Biochemist: The target is RelE, an addiction module toxin from an unclassified Bacteroides.

Target sequence: MIRRIIFHKHHFLEFYQNLDSEVQEKIEYVFYIIRNSEIIPSKFFKSLEGAEGLYEIRIQFSNNIFRIFCFFDEDHIVILLHGLQKKSQKLLKKEIIKAAYLRQEYYREKGIKKS

Our starting nanobody, numbered sequentially: EVQLVESGGGLVQPGGSLRLSCAASGFTFSHYLMSWVRQAPGKGLEWVSYILAFGALTNYADSVKGRFTISRDNSKNTLYLQMNSLRAEDTASYYCARGVLSDIPRLVWGQGTLVTVSS

Backbone model:
Amino acid sequence: MIRRIIFHKHHFLEFYQNLDSEVQEKIEYVFYIIRNSEIIPSKFFKSLEGAEGLYEIRIQFSNNIFRIFCFFDEDHIVILLHGLQKKSQKLLKKEIIKAAYLRQEYYREKGIKKS
Amino acid sequence: EVQLVESGGGLVQPGGSLRLSCAASGFTFSHYLMSWVRQAPGKGLEWVSYILAFGALTNYADSVKGRFTISRDNSKNTLYLQMNSLRAEDTASYYCARGVLSDIPRLVWGQGTLVTVSS
Repeated sequence: MIRRIIFHKHHFLEFYQNLDSEVQEKIEYVFYIIRNSEIIPSKFFKSLEGAEGLYEIRIQFSNNIFRIFCFFDEDHIVILLHGLQKKSQKLLKKEIIKAAYLRQEYYREKGIKKS
Repeated sequence: EVQLVESGGGLVQPGGSLRLSCAASGFTFSHYLMSWVRQAPGKGLEWVSYILAFGALTNYADSVKGRFTISRDNSKNTLYLQMNSLRAEDTASYYCARGVLSDIPRLVWGQGTLVTVSS
């Protein structure tokens, strides 16, 4: 294992538990790749335009695209923020803004614990 | 009918170990994330750990990280919690749960098993 995946609070889990089992299996397969592969295929993992340091994990299943927003803390730690099923471009921008807020929340709480 | 039956609790000295088991029936166990939740006497519910449906990821409360290990055997419909280096503050009823504590209306949980850590 060369990367660790950590969830920030409950948001990803609430998203995950509502998914069909086949989608859950695909997500966990992609998580295995992220944890163990030196190079993550770009079809699964992309940087977000206009949101420095934010990434999306992309899961395609049938005609549906699922996105999980994340960022790197300390290079090898992937912090999952929240997930969504494919939405309009307007709603996608709103969810990216939410992801940025959740990242700020993560660092505020981490700073309190270290202080 | 969905049933979760915990076992393996008991009295143990500080520094000791216990392994909890949870037998699941009435649903497709391999399709659901599972968690352990605990309630100390006179306290509220505290999540302990969760594991994704296919076991790819686990996570732990800071209070138990490094001491407790969650696992599952989907072929036996069983969830486990290995508890090492037990402390007095780990004394609680431990519940096997389908779902997460942040979504109580969907949470399904068992009757619990009591763990007492005392000299």

Where is the site?

Structural biologist: It spans the target's strand from Arg4 to Phe7, the following loop, and helices running from Leu13 to Arg35. Every structure and outcome here is computed, not measured. Each mutant is built on and compared with the baseline, the best design so far.

Biochemist: What does p.Ala53Asn/p.Phe54Tyr do to affinity?

Structural biologist: Lowers it, by prediction. In CDR2, Asn53 hydrogen-bonds to target Tyr16 and Gln24, but Ala53's backbone bond to Tyr16 goes, as does Phe54's packing on Gln24. The added polar groups apparently don't repay those losses.

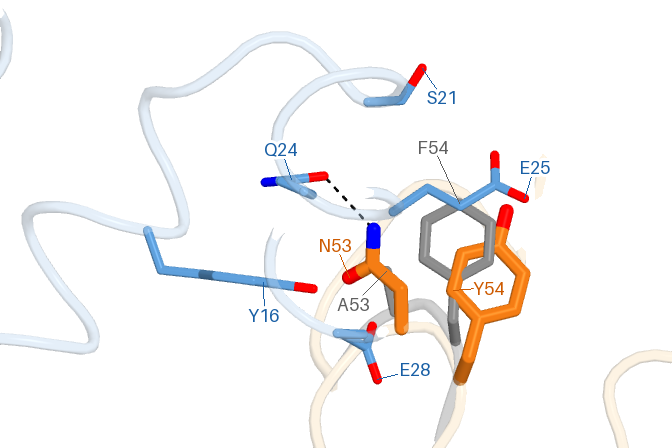
p.Ala53Asn/p.Phe54Tyr near target Tyr16, Gln24 and Glu28, with old side chains gray, new ones orange and target residues blue. Only one of the repeated predictions is pictured each time, with dashes for its possible hydrogen bonds; the text goes by what most predictions agree on, which may be fewer bonds.

Biochemist: What's the likely effect of p.Phe54Lys/p.Leu57Phe?

Structural biologist: A predicted loss in binding. Lys54 hydrogen-bonds to target Ser21 but gives up packing on Gln24. Leu57 sits against target Ile5, Phe7, Phe31 and Arg35; the bulkier Phe57 loses Phe7, perhaps fitting that largely hydrophobic patch less well.

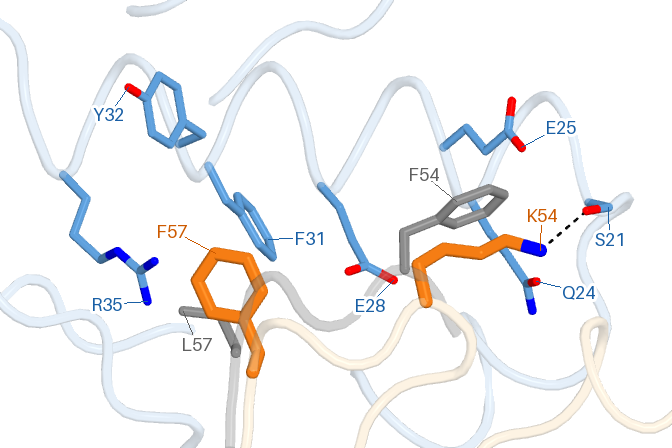
p.Phe54Lys/p.Leu57Phe with target Ser21, Gln24, Phe31 and Arg35.

Biochemist: Should p.Gly99Gln/p.Arg106Lys go into the affinity-maturation round?

Structural biologist: No; it's predicted to undermine binding. In CDR3, Gln99 only grazes target Gln17, as glycine does, while Lys106 drops arginine's hydrogen bond to target Asn18. Binder Val100 also leaves target Leu13, suggesting the loop rearranges.

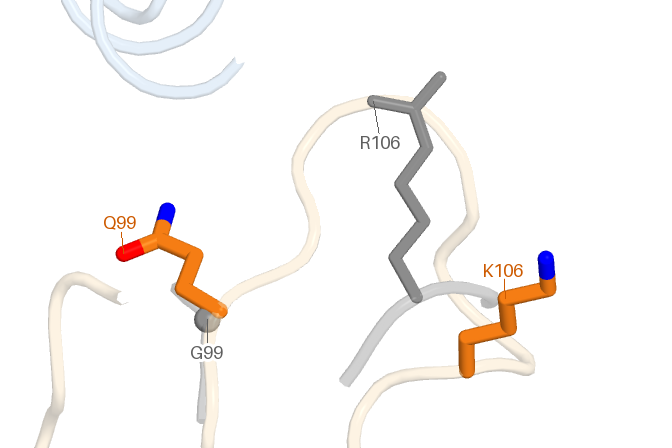
p.Gly99Gln/p.Arg106Lys, old binder overlaid on the new pose, with no target residue near enough to draw.

Biochemist: What does p.Tyr50Ile/p.Leu52Tyr do to affinity?

Structural biologist: Sharply lowers it in the prediction, leaving no reliable pose. In the baseline, Tyr50 rests on target Phe7 and Leu13, and Leu52 nestles among target Phe7, Tyr16, Glu28 and Phe31. Shrinking one and enlarging the other may spoil a close fit.

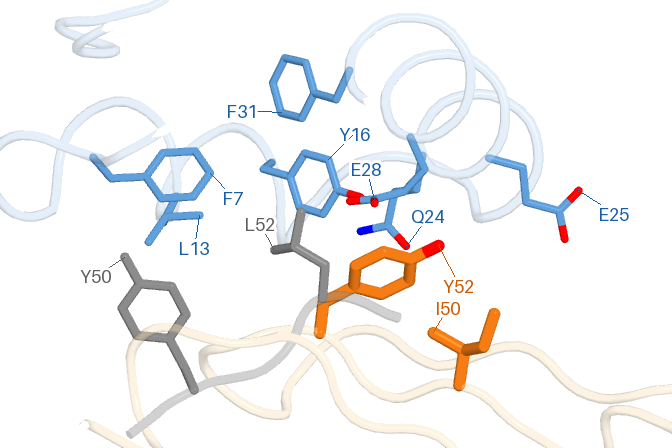
p.Tyr50Ile/p.Leu52Tyr with target Phe7, Leu13, Tyr16 and Phe31.

Biochemist: What's the likely effect of p.Gly55Pro/p.Gly99Ser?

Structural biologist: A large loss is expected, with no trustworthy placement of the binder. Gly55's backbone hydrogen-bonds to target Glu28, and proline has no amide hydrogen to donate. That is a plausible cause, though Ser99, at the interface's edge, could contribute.

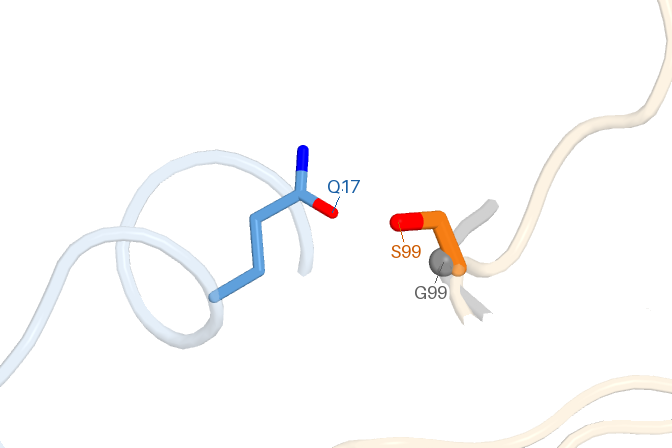
p.Gly99Ser near target Gln17, with the mutant overlaid on the baseline pose.

Biochemist: Should p.Val100Leu go into the maturation round?

Structural biologist: Yes; it's predicted to boost binding, and becomes the baseline. Both side chains pack on target Leu13, but with the longer leucine the pose shifts. CDR1's His31 and Leu33 gain backbone hydrogen bonds to target Gln24 and Gln17, respectively. Some packing elsewhere goes, so the benefit seems to lie in reseating the binder.

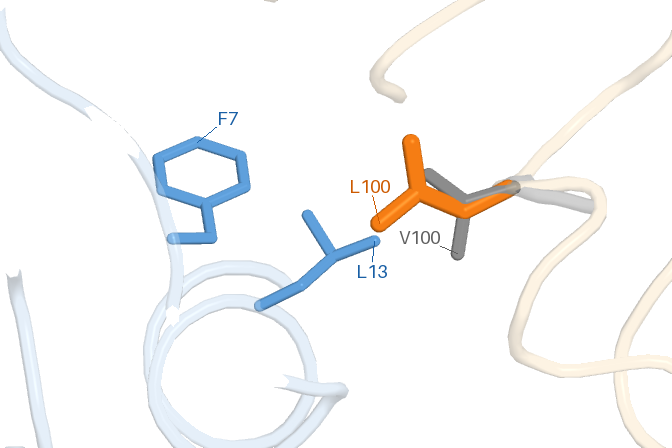
p.Val100Leu with target Phe7 and Leu13, old binder overlaid on the new pose.

Biochemist: What does p.Phe54Lys/p.Leu100Val do to affinity?

Structural biologist: The prediction has it falling. Lys54 loses the ring's packing on target Ser21 and Gln24, and forms no salt bridge despite nearby glutamates. With valine back at 100, the pose shifts and both new CDR1 bonds vanish.

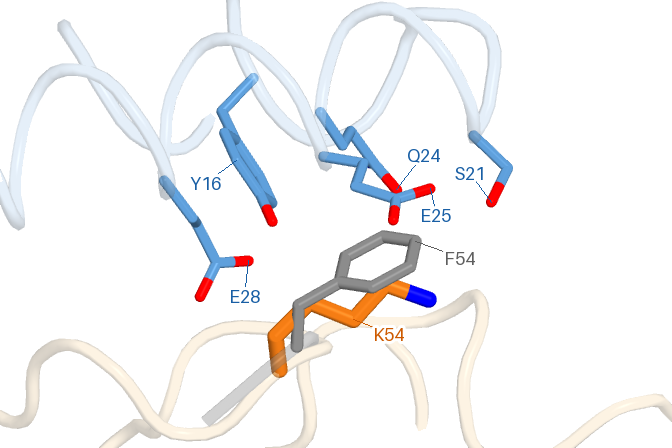
p.Phe54Lys with target Ser21, Gln24, Glu25 and Glu28.

Biochemist: What's the likely effect of p.Tyr50His/p.Gly55Asp?

Structural biologist: Binding is predicted to weaken. His50 keeps target Phe7 and adds Leu13, and Asp55 retains the backbone bond to target Glu28. However, the pose moves and those CDR1 bonds break. An acid beside Glu28 may also be repelled.

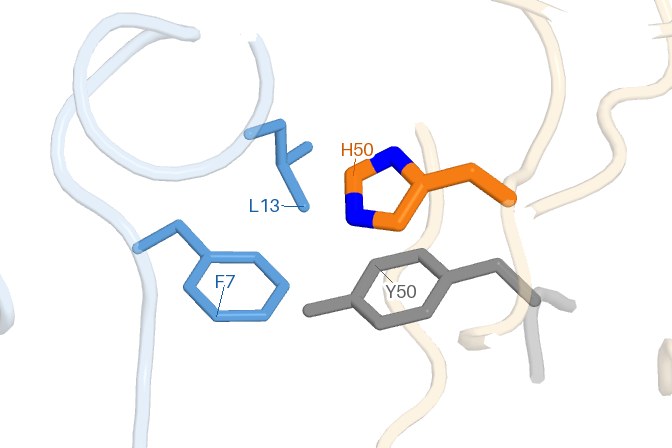
p.Tyr50His with target Phe7 and Leu13.

Biochemist: Should p.Phe54Gly/p.Ala56Val go forward?

Structural biologist: No; it's predicted to undermine binding severely, and no dependable pose emerges. Glycine removes the ring lying across target Ser21, Gln24, Glu25 and Glu28. Branched valine might also disturb Ala56's backbone bonds to target Glu28 and Arg35.

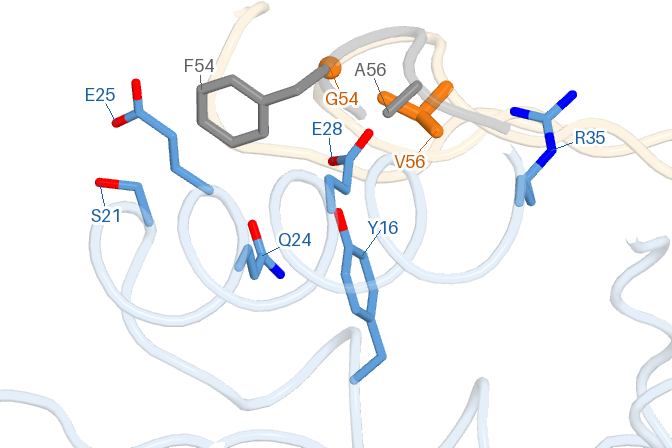
p.Phe54Gly/p.Ala56Val with target Gln24, Glu25, Glu28 and Arg35.

Biochemist: What does p.Ala56Met/p.Pro105Glu do to affinity?

Structural biologist: Raises it, by prediction, so both mutations join the baseline. Met56 keeps alanine's hold on target Glu28, loses the bond to Arg35 and reaches Tyr29, a good partner for a flexible hydrophobic chain. Binder His31 gains contacts too. CDR3's position 105 makes no lasting contact either way, but an indirect contribution can't be excluded.

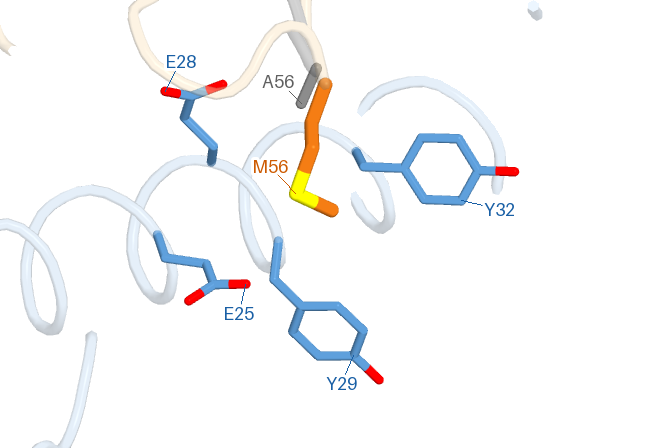
p.Ala56Met with target Glu28, Tyr29 and Tyr32.

Biochemist: What's the likely effect of p.Ala53Val?

Structural biologist: No real change is expected. Valine adds packing on target Gln24 but loses the backbone bond to target Tyr16. Gains and losses elsewhere seem to cancel too, so Ala53 stays.

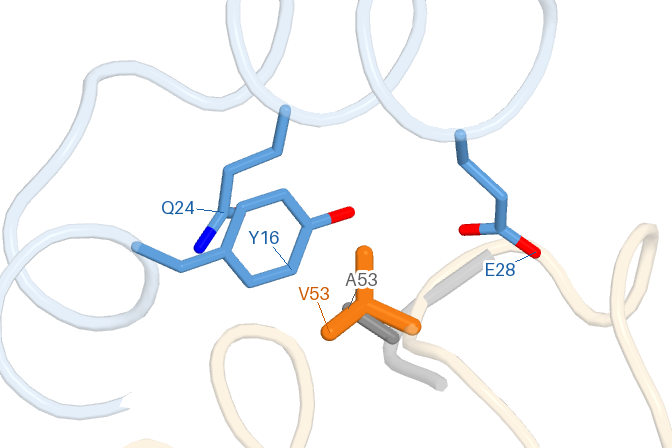
p.Ala53Val with target Tyr16, Gln24 and Glu28.

Biochemist: Should p.Ser102Asp/p.Asp103Trp go into the round?

Structural biologist: Yes; modelled binding improves, making this the baseline. Asp103 only brushes target Lys9 and His10, whereas tryptophan's broad ring covers His10, Leu13 and Glu14. Position 102 goes from no lasting contact to skimming Lys9 and His10, and binder Met56 reaches target Tyr32. The added packing probably helps, though neither mutation appears alone.

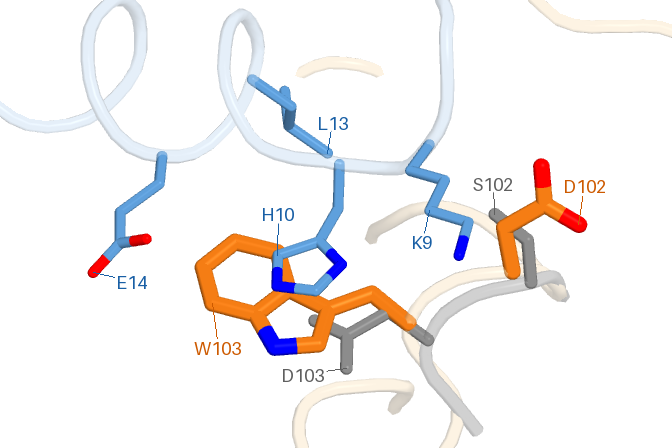
p.Ser102Asp/p.Asp103Trp with target Lys9, His10, Leu13 and Glu14, old binder overlaid on the new pose.

Biochemist: What does p.Phe54Gly/p.Leu57Arg do to affinity?

Structural biologist: Predicted affinity drops steeply, and the pose becomes uncertain. The ring at 54 is gone again, and arginine brings a charge to Leu57's hydrophobic patch, next to the target's like-charged Arg35. Either could be costly.

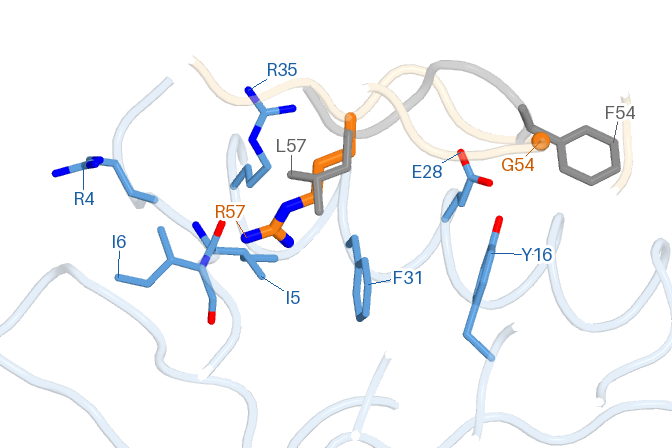
p.Phe54Gly/p.Leu57Arg with target Ile5, Glu28, Phe31 and Arg35, mutant overlaid on the baseline pose.

Biochemist: What's the likely effect of p.Leu57Asn/p.Asp102Arg?

Structural biologist: A large loss in computed binding. Asn57 hydrogen-bonds to target Glu28 and Arg35, and Arg102 to target Phe7's backbone. But all of Leu57's packing disappears, along with binder Gly55's bond to Glu28. Polar contacts seem a poor substitute for covering that patch.

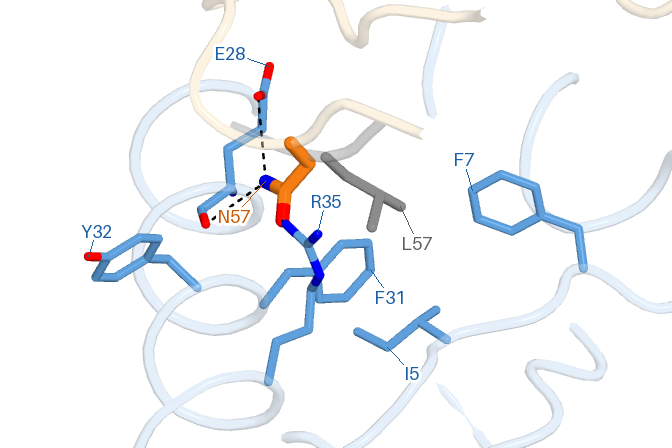
p.Leu57Asn with target Ile5, Phe7, Glu28, Phe31 and Arg35.

Biochemist: Should p.Asn59Tyr go forward?

Structural biologist: No; it's expected to weaken binding. Tyr59, in CDR2, hydrogen-bonds to target Arg4 and packs on Arg4 and Ile6, but sacrifices asparagine's bond to the backbone of target Ile5. As this mutation stands alone, it suggests the small amide suits the strand better.

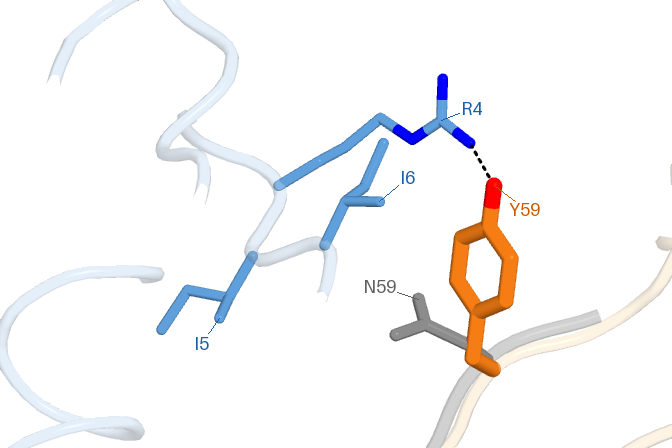
p.Asn59Tyr with target Arg4, Ile5 and Ile6.

Biochemist: What does p.Leu57Met/p.Trp103Lys do to affinity?

Structural biologist: Lowers it greatly, by prediction. Met57 keeps all of leucine's partners. Lys103 forms a salt bridge with target Glu14 but loses tryptophan's packing on Leu13 and Glu14, and binder Asn59 releases the target strand. The missing ring is the likelier cause, though unproven.

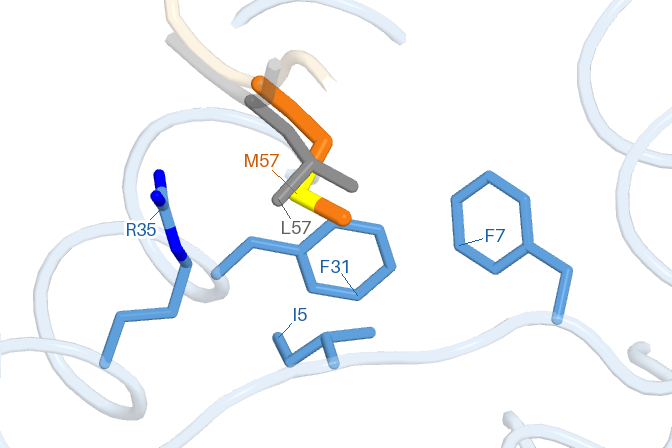
p.Leu57Met with target Ile5, Phe7, Phe31 and Arg35.

Biochemist: What's the likely effect of p.Gly55Arg/p.Asp102Asn?

Structural biologist: A large predicted loss. Arg55 keeps the backbone bond to target Glu28 without adding a salt bridge, and Asn102 drifts clear of the target. Binder His31 and Leu33 lose hydrogen bonds to target Gln17, and His31 one to Gln24. The local contacts don't explain so large a drop.

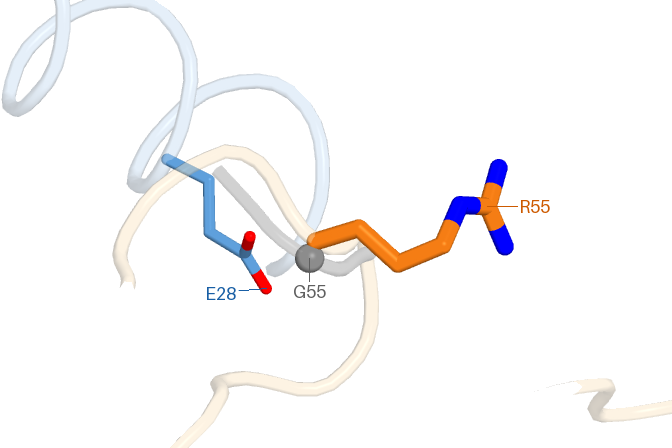
p.Gly55Arg with target Glu28.

Biochemist: Which design comes out best overall?

Structural biologist: The one carrying p.Ala56Met/p.Val100Leu/p.Ser102Asp/p.Asp103Trp/p.Pro105Glu. It's predicted to bind far better than the start, with a confidently modelled interface.

Final sequence: EVQLVESGGGLVQPGGSLRLSCAASGFTFSHYLMSWVRQAPGKGLEWVSYILAFGMLTNYADSVKGRFTISRDNSKNTLYLQMNSLRAEDTASYYCARGLLDWIERLVWGQGTLVTVSS

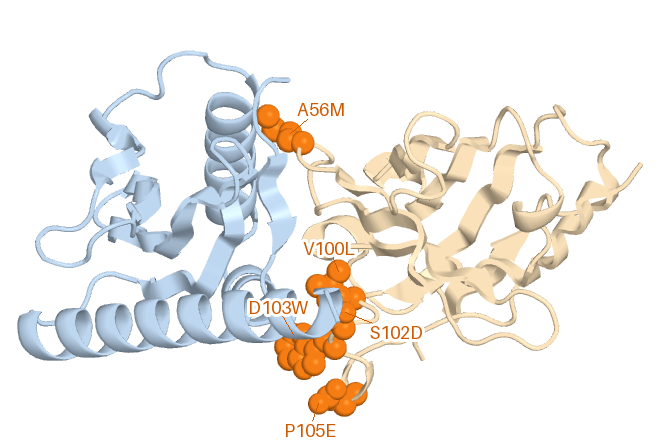
The whole final complex, target pale blue and binder pale orange, with side chains that differ from the start as orange spheres.

Biochemist: So what does this target want from a binder?

Structural biologist: The predictions favor hydrophobic packing framed by backbone hydrogen bonds. The binder's CDR2 carries the core: Tyr50, Leu52 and Leu57 cover the patch around target Phe7 and Phe31, while the backbone from 53 to 56 grips target Glu28. That stretch does best with a small side chain at 53, phenylalanine at 54, glycine at 55 and methionine at 56, reaching target Tyr29 and Tyr32. Asn59 ties down the target strand.

In CDR3, they favor leucine at 100 and a broad aromatic at 103, both against target Leu13, with CDR1's His31 and Leu33 bonded to the target around Gln17 and Gln24.

Most mutations come in pairs, so individual blame is tentative. Still, the predictions argue against stripping the rings from binder positions 54 and 103, making 57 polar, replacing Gly55, or trading Asn59's bond to the target backbone for bulk.